# Minibinder Changes Across the Surface of EF-Hand Calcium Binding Domain 2

The target is EF-hand calcium binding domain 2 from Chordata.

Target sequence: MADDREGTVAELQKKIKEAFEVFDRESNNTVDVREIGTIVRSLGCCPSEGELHDLIAEVEEEEPTGYIRYEKFLPVMTKVLLEKRYRPIPEDVLLRAFEALDPAKRGFLTKEELIKYMTEEGEPFSQEEMEEMLAATIDPETNAIHYKDYITTMMIDDS

Starting binder, the first template: SKKEKELKELSEALKRLKRIFKESKEEDEGLSKRELLLLRIIIKLIEKALKAGDVDDESYEIIMKTANFLISKYYRAKYLKKKREKNQ

The two are predicted to dock like this:
Amino acid sequence: MADDREGTVAELQKKIKEAFEVFDRESNNTVDVREIGTIVRSLGCCPSEGELHDLIAEVEEEEPTGYIRYEKFLPVMTKVLLEKRYRPIPEDVLLRAFEALDPAKRGFLTKEELIKYMTEEGEPFSQEEMEEMLAATIDPETNAIHYKDYITTMMIDDS
Amino acid sequence: SKKEKELKELSEALKRLKRIFKESKEEDEGLSKRELLLLRIIIKLIEKALKAGDVDDESYEIIMKTANFLISKYYRAKYLKKKREKNQ
């Protein structure tokens, strides 16, 4: 247990250091507090805004200065990653979002169905924007989005 | 109340998602076109919930978790851009 954790902790702390250093402009082991959300997310976390604010409160000085010290950030962030807090949305949750649009659960939505959904109410967007998003997503052979494959592809890209 | 808090959180999420959508279109370095499609779907779901003045718990969970995912993807894209710029 301890020796596996030591190797894992070292790997995690290396990643934490690398991410933190990207935003350490003065090379003094501090970052602007406004960068913490980006750093946390670059490490694979998907916190809510409330969760992010709680994390910032945990790593700030008792009298906030607007900057976060690496020595305060490292142990907290190590614990976050070891405990797997703020995990990305599970694929099944995203699948349920698409299944709400596909009551027959066919596993796909046609281009026409997507267009109707996106244009039915709310703020309009341009024909170019719609075509660009659809072209990147629609399977040209079936003229539909196969949303399980779409979700899987979108969830793979972590690097 | 719980529903009032949820609607307030949806309203705040909507503002952030709309800004991320605009910035991703303008900067070319934000969310991909595939991710922008999902972002637009979530924006529409939030707009419908706010217009109705109500949202069920399952819809709220799906919407907010998907929003958090897309927001996090956006900031990860910003991180990768900044890292690339340091490497040239």
């Amino acid at each position: 247990m301890a020796d596996d954790r030591e190797g894992t902790v070292a790997e995690l702390q290396k990643k934490i250091k690398e991410a933190f250093e990207v935003f350490d402009r003065e090379s003094n082991n501090t970052v602007d507090v406004r960068e913490i959300g980006t750093i946390v997310r670059s490490l694979g976390c998907c916190p809510s805004e409330g969760e992010l604010h709680d994390l910032i409160a945990e790593v700030e000085e008792e009298e906030p200065t607007g900057y976060i010290r690496y020595e305060k950030f490292l142990p907290v962030m190590t614990k976050v990653l070891l405990e797997k807090r703020y995990r990305p949305i599970p694929e099944d949750v995203l699948l349920r979002a698409f299944e709400a649009l596909d009551p027959a659960k066919r596993g796909f939505l046609t281009k026409e169905e997507l267009i109707k959904y996106m244009t039915e109410e709310g703020e309009p967007f341009s024909q170019e924007e719609m075509e660009e998003m659809l072209a990147a997503t629609i399977d040209p052979e079936t003229n539909a989005i196969h949303y399980k494959d779409y979700i899987t592809t979108m969830m793979i890209d972590d690097s | 109340s719980k529903k009032e808090k949820e609607l307030k959180e949806l309203s705040e999420a909507l503002k952030r998602l709309k800004r991320i959508f605009k910035e991703s279109k303008e900067e070319d370095e934000g969310l991909s076109k595939r991710e922008l499609l999902l972002l637009r779907i979530i924006i529409k779901l939030i707009e419908k919930a706010l217009k109705a003045g109500d949202v069920d718990d399952e819809s709220y969970e799906i919407i907010m978790k998907t929003a958090n995912f897309l927001i996090s993807k956006y900031y990860r894209a910003k991180y990768l851009k900044k890292k690339r710029e340091k490497n040239q």

All structures and binding effects described here are computed by models; none is measured.

## The F125 loop and the R41–S48 corner

The first design carries R40Y and S72I. In the template, binder R40 on the middle helix lies against the target's M118 and F125, and its side chain hydrogen-bonds to the backbone of E123. Binder S72, on the third helix, hydrogen-bonds to target R41 and touches C46. The pair is predicted to impair binding severely, so the template stays. The model finds no trustworthy placement for this binder, so contacts cannot say which change matters or why.

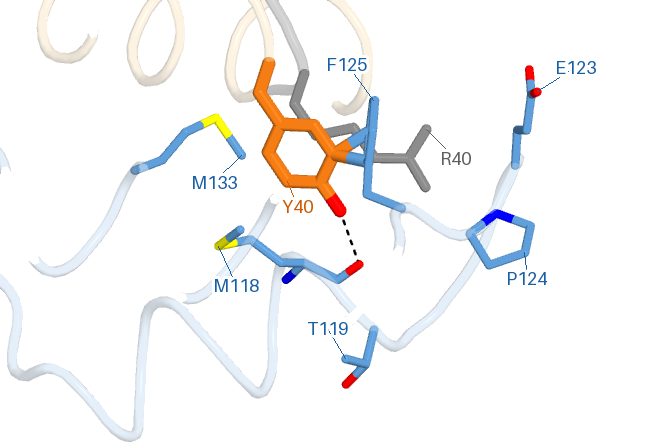
Close-up of R40Y, with the old side chain in gray, the new one in orange and target residues including M118, E123 and F125 in blue. Throughout, dashed lines are the polar contacts of just the one model drawn; some don't hold up in repeat predictions, and the text doesn't count them.

The next design combines F21R, E35D, R76Y and K86R. Binder F21 has only marginal contact with target M133, while E35 rests against M154 and K86 against V22. R76, on the third helix, hydrogen-bonds through its side chain to the backbones of S42 and D158. This design is inferior by the score, and the template is kept. R21 gains a salt bridge to E123 and R86 reaches the backbones of E21 and V22, but D35 has little contact left and Y76 keeps only S42. One plausible cost is the lost positive charge at 76, close to acidic D158, though four changes came together.

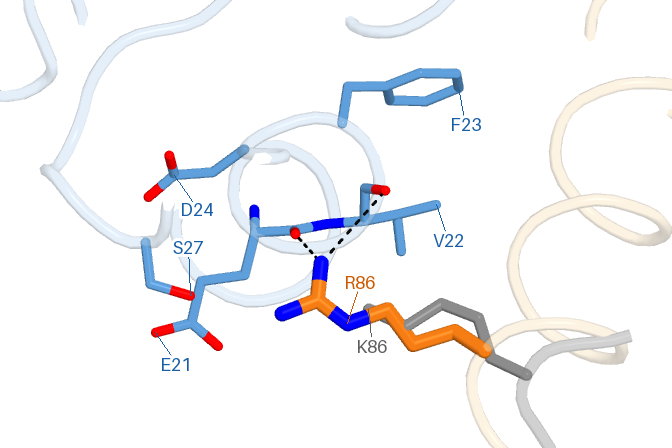
Close-up of K86R beside target residues E21, V22 and F23.

L37Y and N68M come next. Binder L37, in the middle helix, nestles against the target's M118 and T137; N68, in the third, sits against S48. In silico, the design underperforms the template by a wide margin and is dropped. Y37 now touches E132, M133, A136 and T137 and hydrogen-bonds to the backbone of E132, while M68 still meets S48. Elsewhere, binder R16, K25 and L36 lose packing. Tyrosine's extra bulk may disturb a site that leucine fits, although N68M could contribute.

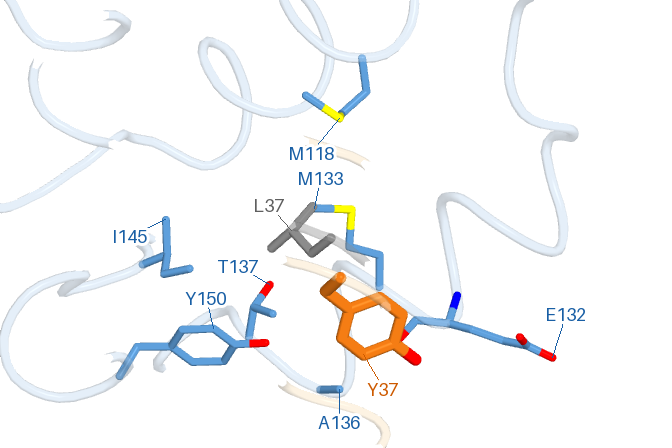
Close-up of L37Y among target residues M118, M133, A136, T137 and Y150.

## The A97–L101 helix and the D157 tail

Here the changes are L45Y and T66N. Binder L45, on the middle helix, contacts the target's Y117, and T66, on the third, contacts L94. The design is predicted to improve binding, and both changes enter the template. Y45 spreads over A97, A100, L101 and Y117 and hydrogen-bonds to the backbone of A97. N66 moves to I89 and hydrogen-bonds to the backbone of V93. A larger aromatic side chain probably suits this mostly greasy surface, but the two changes are not separated.

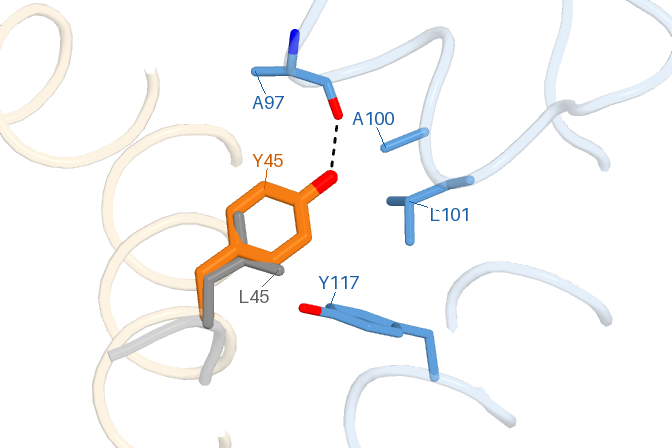
Close-up of L45Y facing target residues A97, A100, L101 and Y117.

On that template, the following design makes I71Y and R76Q, both in the third helix. Binder I71 has slight contact with target R41, and R76 now forms a salt bridge with D157. Affinity is expected to be greatly reduced, so neither change is carried forward. Y71 gains nothing over I71, and Q76 is left with a faint touch on S42. Neutral glutamine cannot replace arginine's charge pairing with D157, a likely part of the loss.

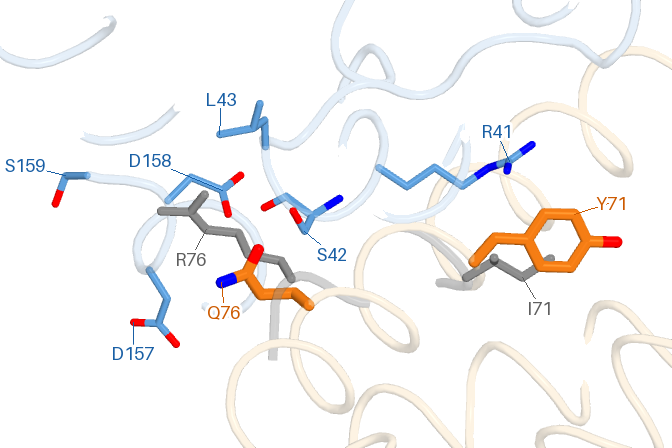
Close-up of R76Q and I71Y near target residues R41, S42, D157 and D158.

A set of four follows: F21Y, L38A, K65L and Y75Q. Binder F21 is marginal near target M133. L38, in the middle helix, covers F98 and Y150, and its backbone hydrogen-bonds to Y150. On the third helix, K65 lies along I89 and V93, and Y75 along T38 and R41. The set is predicted to be very harmful, and the template is unchanged. Y21 settles on M133, L65 keeps its neighbors, and Q75 adds a hydrogen bond to R41. A38 keeps the backbone bond and meets M154, but no longer covers F98. Alanine is probably too small for this hydrophobic spot, though no single change is isolated.

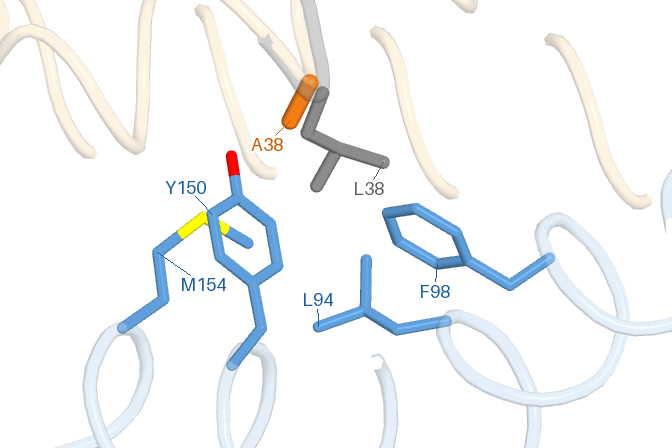
Close-up of L38A with target residues L94, F98, Y150 and M154.

## The V22–F23 patch and the acidic rim

All four changes in this design, N66R, S72G, Y79E and K82R, lie on the third helix. Binder N66 touches target I89 and hydrogen-bonds to the backbone of V93; S72 bonds to R41 and touches C46. Y79 covers A19, V22, F23 and S42, while K82 lies over V22 and F23, with the target's like-charged R25 nearby. By the score, the design is far inferior, and the template stands. The whole pose shifts. R66 turns to L94 and M155, G72 has little contact, and R82 loses its packing. E79 gains a salt bridge to target R25 but touches only V22 and F23 of its old patch. A charged side chain probably serves this greasy patch less well than an aromatic one, but the shift and the other changes blur the cause.

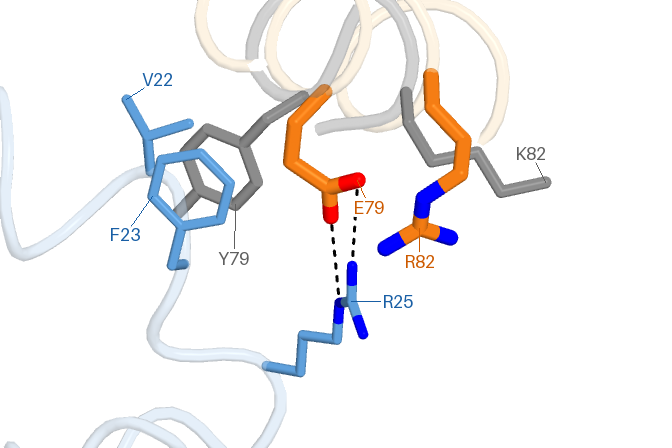
Close-up of Y79E and K82R near target residues V22, F23 and R25, with the old binder laid onto the new pose.

K33H and K83A are tested together. Binder K33, on the middle helix, has loose contact with the target's E132, M133, A136 and T137; K83, near the end of the third, rests against V22. The pair is predicted to be harmless, about level with the template, and is not adopted. H33 settles on A136, while A83 has little hold on V22. L37 and L38 gain contacts, but R34 loses its hydrogen bonds to A136 and Y150. These gains and losses may simply offset each other.

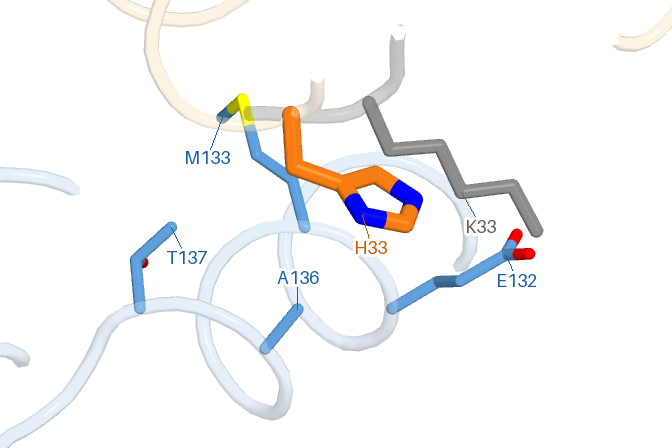
Close-up of K33H beside target residues E132, M133, A136 and T137.

Two middle-helix positions change in the next design: L38M and R40S. Binder L38 covers the target's F98 and Y150, with its backbone bonded to Y150, and R40 lies against M118 and F125. The design underperforms in silico and is set aside. M38 keeps all of L38's contacts and adds M154. S40 touches F125 and M133 but loses M118. Serine, short and polar, probably covers this hydrophobic area poorly, though L38M may also play a part.

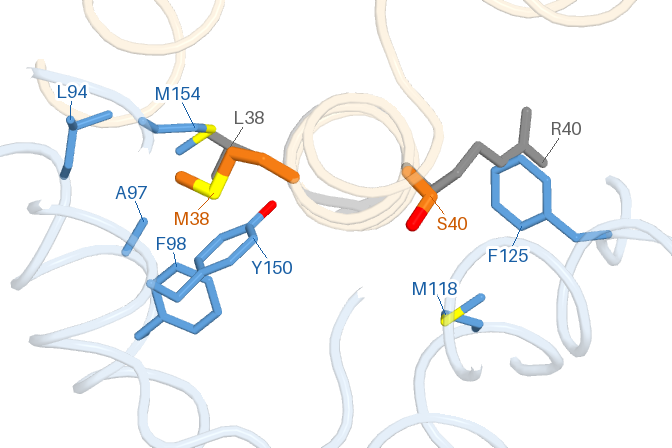
Close-up of L38M and R40S among target residues F98, M118, F125, Y150 and M154.

K51A and K83V come as a pair. Binder K51, at the end of the middle helix, forms a salt bridge with target E121; K83 sits against V22. Together they are expected to reduce affinity, and the template remains. A51 has no lasting contact, whereas V83 still meets V22. K73 also loses its bond to the backbone of M154. Removing a positive charge opposite E121 is a reasonable explanation, but not a proven one.

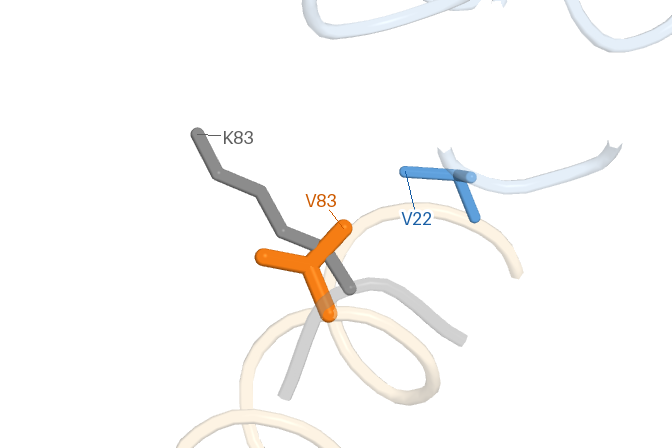
Close-up of K83V beside target residue V22.

## The C46–E51 stretch and the E129–M133 helix

The third helix now receives N68Q and K86Q. Binder N68 sits against target S48; K86 touches V22 and hydrogen-bonds to the backbone of E21. The score barely separates this design from the template, which is retained. Q68 bonds to the backbone of C46 and reaches P47, S48 and I89, and Q86 bonds to the backbone of V22. N66, however, loses I89. The contacts do not explain why the longer reach at 68 brings no predicted gain.

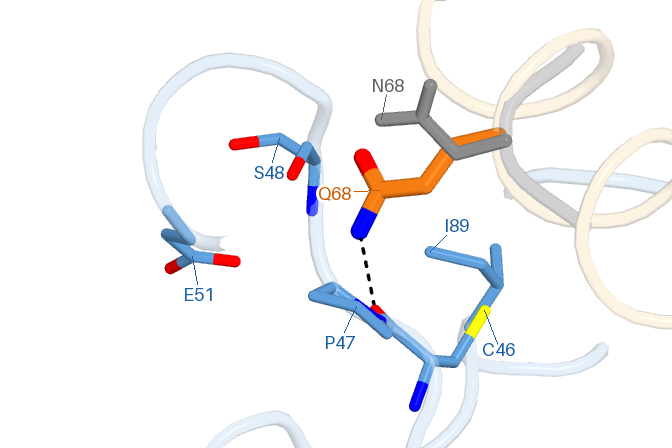
Close-up of N68Q with target residues C46, P47, S48, E51 and I89.

K25R and R40M are next. Binder K25, on the first helix, pairs with target E129, and R40 lies against M118 and F125. This design outperforms the template in silico and replaces it, with both changes kept. R25 forms salt bridges with both E129 and E132, and M40 adds M133 to its old neighbors. Uncharged, flexible methionine plausibly suits that hydrophobic group, but the share owed to each change is unknown.

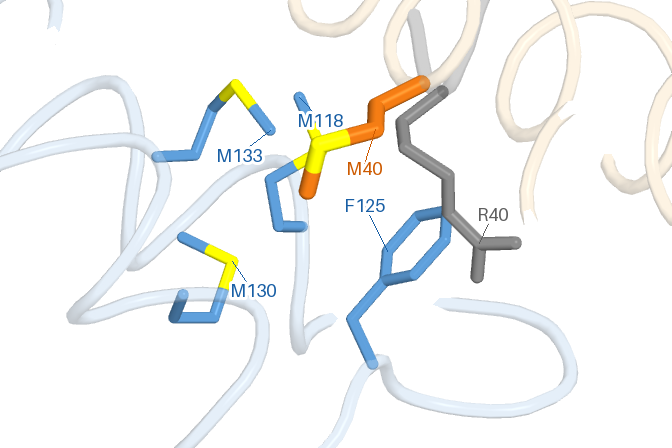
Close-up of R40M facing target residues M118, F125, M130 and M133.

Four third-helix changes follow: N68R, S72Q, Y75D and L80R. Binder N68 meets target S48, S72 bonds to R41 and touches C46, Y75 covers T38 and R41, and L80 is marginal near D158. The group is predicted to be helpful, and all four changes join the template. R68 forms a salt bridge with E51 and bonds to the backbone of C46. Q72 bonds to the backbone of R41. D75 pairs with R41 and bonds to T38, while R80 remains marginal. New pairs of opposite charge at 68 and 75 are a likely source of the gain, though the group is untested in parts.

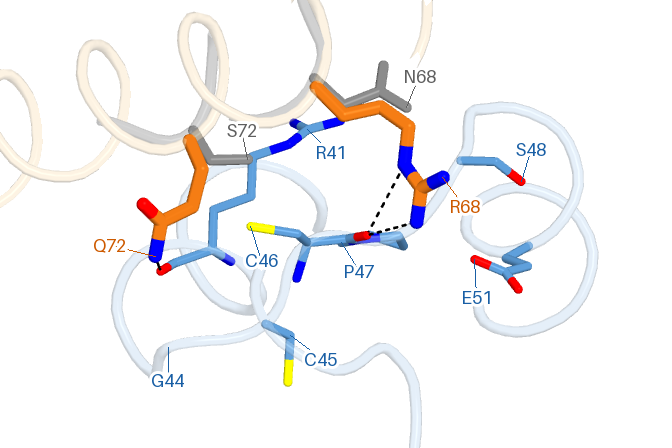
Close-up of S72Q and N68R near target residues R41, C46, S48 and E51.

## The F23 patch, the M133 surface and the R41 turn

Q72I and Y79V alter the third helix again. Binder Q72 bonds to the backbone of target R41 and touches C46; Y79 covers A19, V22, F23 and S42. Binding is predicted to be strongly impaired, and the template holds. I72 keeps the packing but not the hydrogen bond, and V79 reaches only F23 and S42. Valine probably leaves too much of the tyrosine's patch uncovered, with the change at 72 a possible second cost.

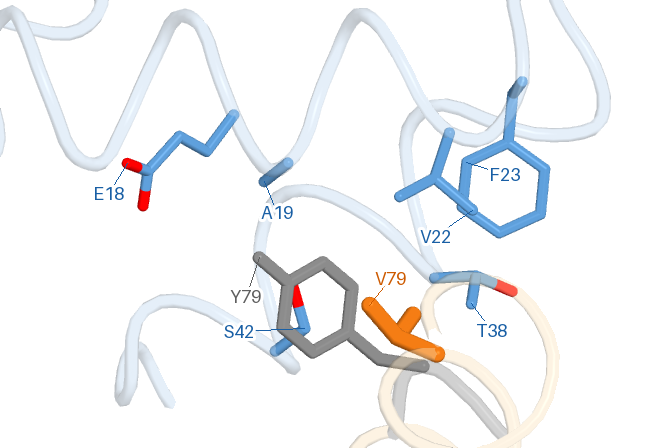
Close-up of Y79V with target residues A19, V22, F23 and S42.

L37G and M40R return to the middle helix. Binder L37 is now surrounded by the target's F98, L114, M133, T137, I145 and Y150, and M40 touches M118, F125 and M133. The design comes out roughly even with the template and is not carried forward. G37 has only faint contacts, while R40 forms a salt bridge with E132 and bonds to the backbone of E129. The new charge pairing may make up for the lost leucine packing.

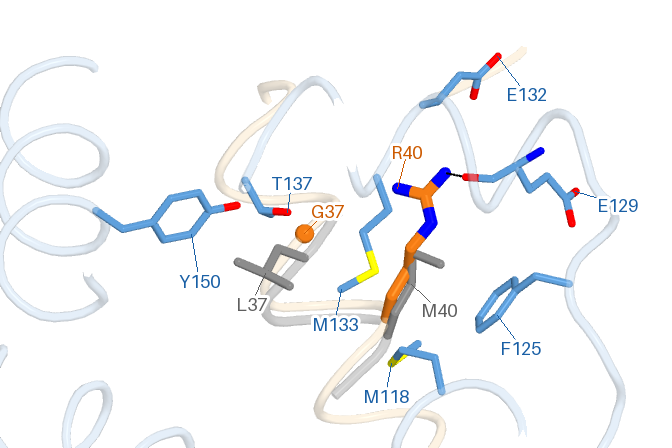
Close-up of M40R and L37G near target residues M118, F125, E132, M133 and Y150.

I62Y and Q72F share the next design. Binder I62 lies on the target's R96 and A97, and Q72 bonds to the backbone of R41 and touches C46. The pair is predicted to be harmless but no better, so the template stays. Y62 keeps the same neighbors. F72 loses the hydrogen bond but spreads over R41, G44, C45 and C46, and this wider aromatic contact may compensate.

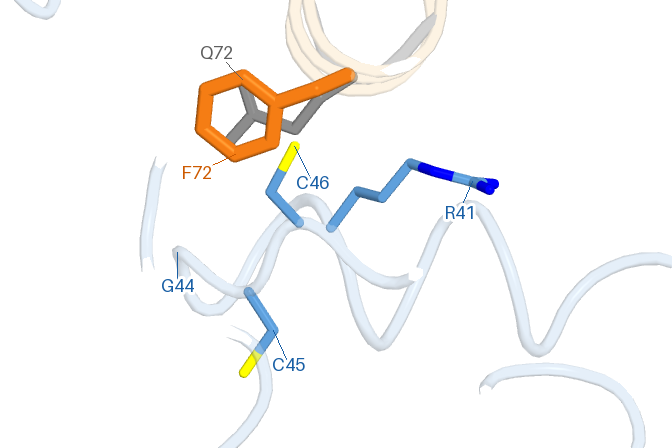
Close-up of Q72F against target residues R41, G44, C45 and C46.

## The whole interface

The best design overall is the current template, which carries K25R, R40M, L45Y, T66N, N68R, S72Q, Y75D and L80R. It is far superior to the starting binder by the score.

Best design: SKKEKELKELSEALKRLKRIFKESREEDEGLSKRELLLLMIIIKYIEKALKAGDVDDESYEIIMKNARFLIQKYDRAKYRKKKREKNQ

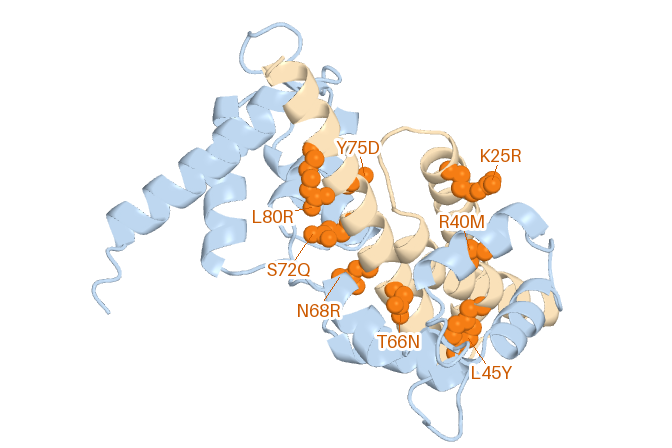
The whole complex of the best design, with the target in pale blue, the binder in pale orange and the changed side chains as orange spheres.

## What this target wants from a binder

The predictions favor a greasy middle helix. Leucine at 38 faces F98, Y150 and M154, and both replacements tried there sit in weaker designs. Leucine at 37 is well surrounded; tyrosine appears in a much weaker design, while glycine is tolerated alongside M40R. Position 40 favors methionine near M118, F125 and M133, and position 45 a tyrosine near A100 and Y117.

On the third helix, keep Y79 over A19, V22 and F23: the designs with glutamate or valine there both fall far behind. Keep R76 near D157, since both neutral replacements accompany losses.

Elsewhere, match charge. Arginine at 25 suits E129 and E132, arginine at 68 suits E51, and aspartate at 75 suits R41. Lysine at 51 is worth keeping opposite E121. At 72, glutamine is favored and phenylalanine tolerated, while isoleucine and glycine occur only in much weaker designs.

Avoid shrinking or charging the tyrosine at 79, and avoid neutralizing the arginine at 76. Because every design combined changes, these remain predicted preferences, best tested one change at a time.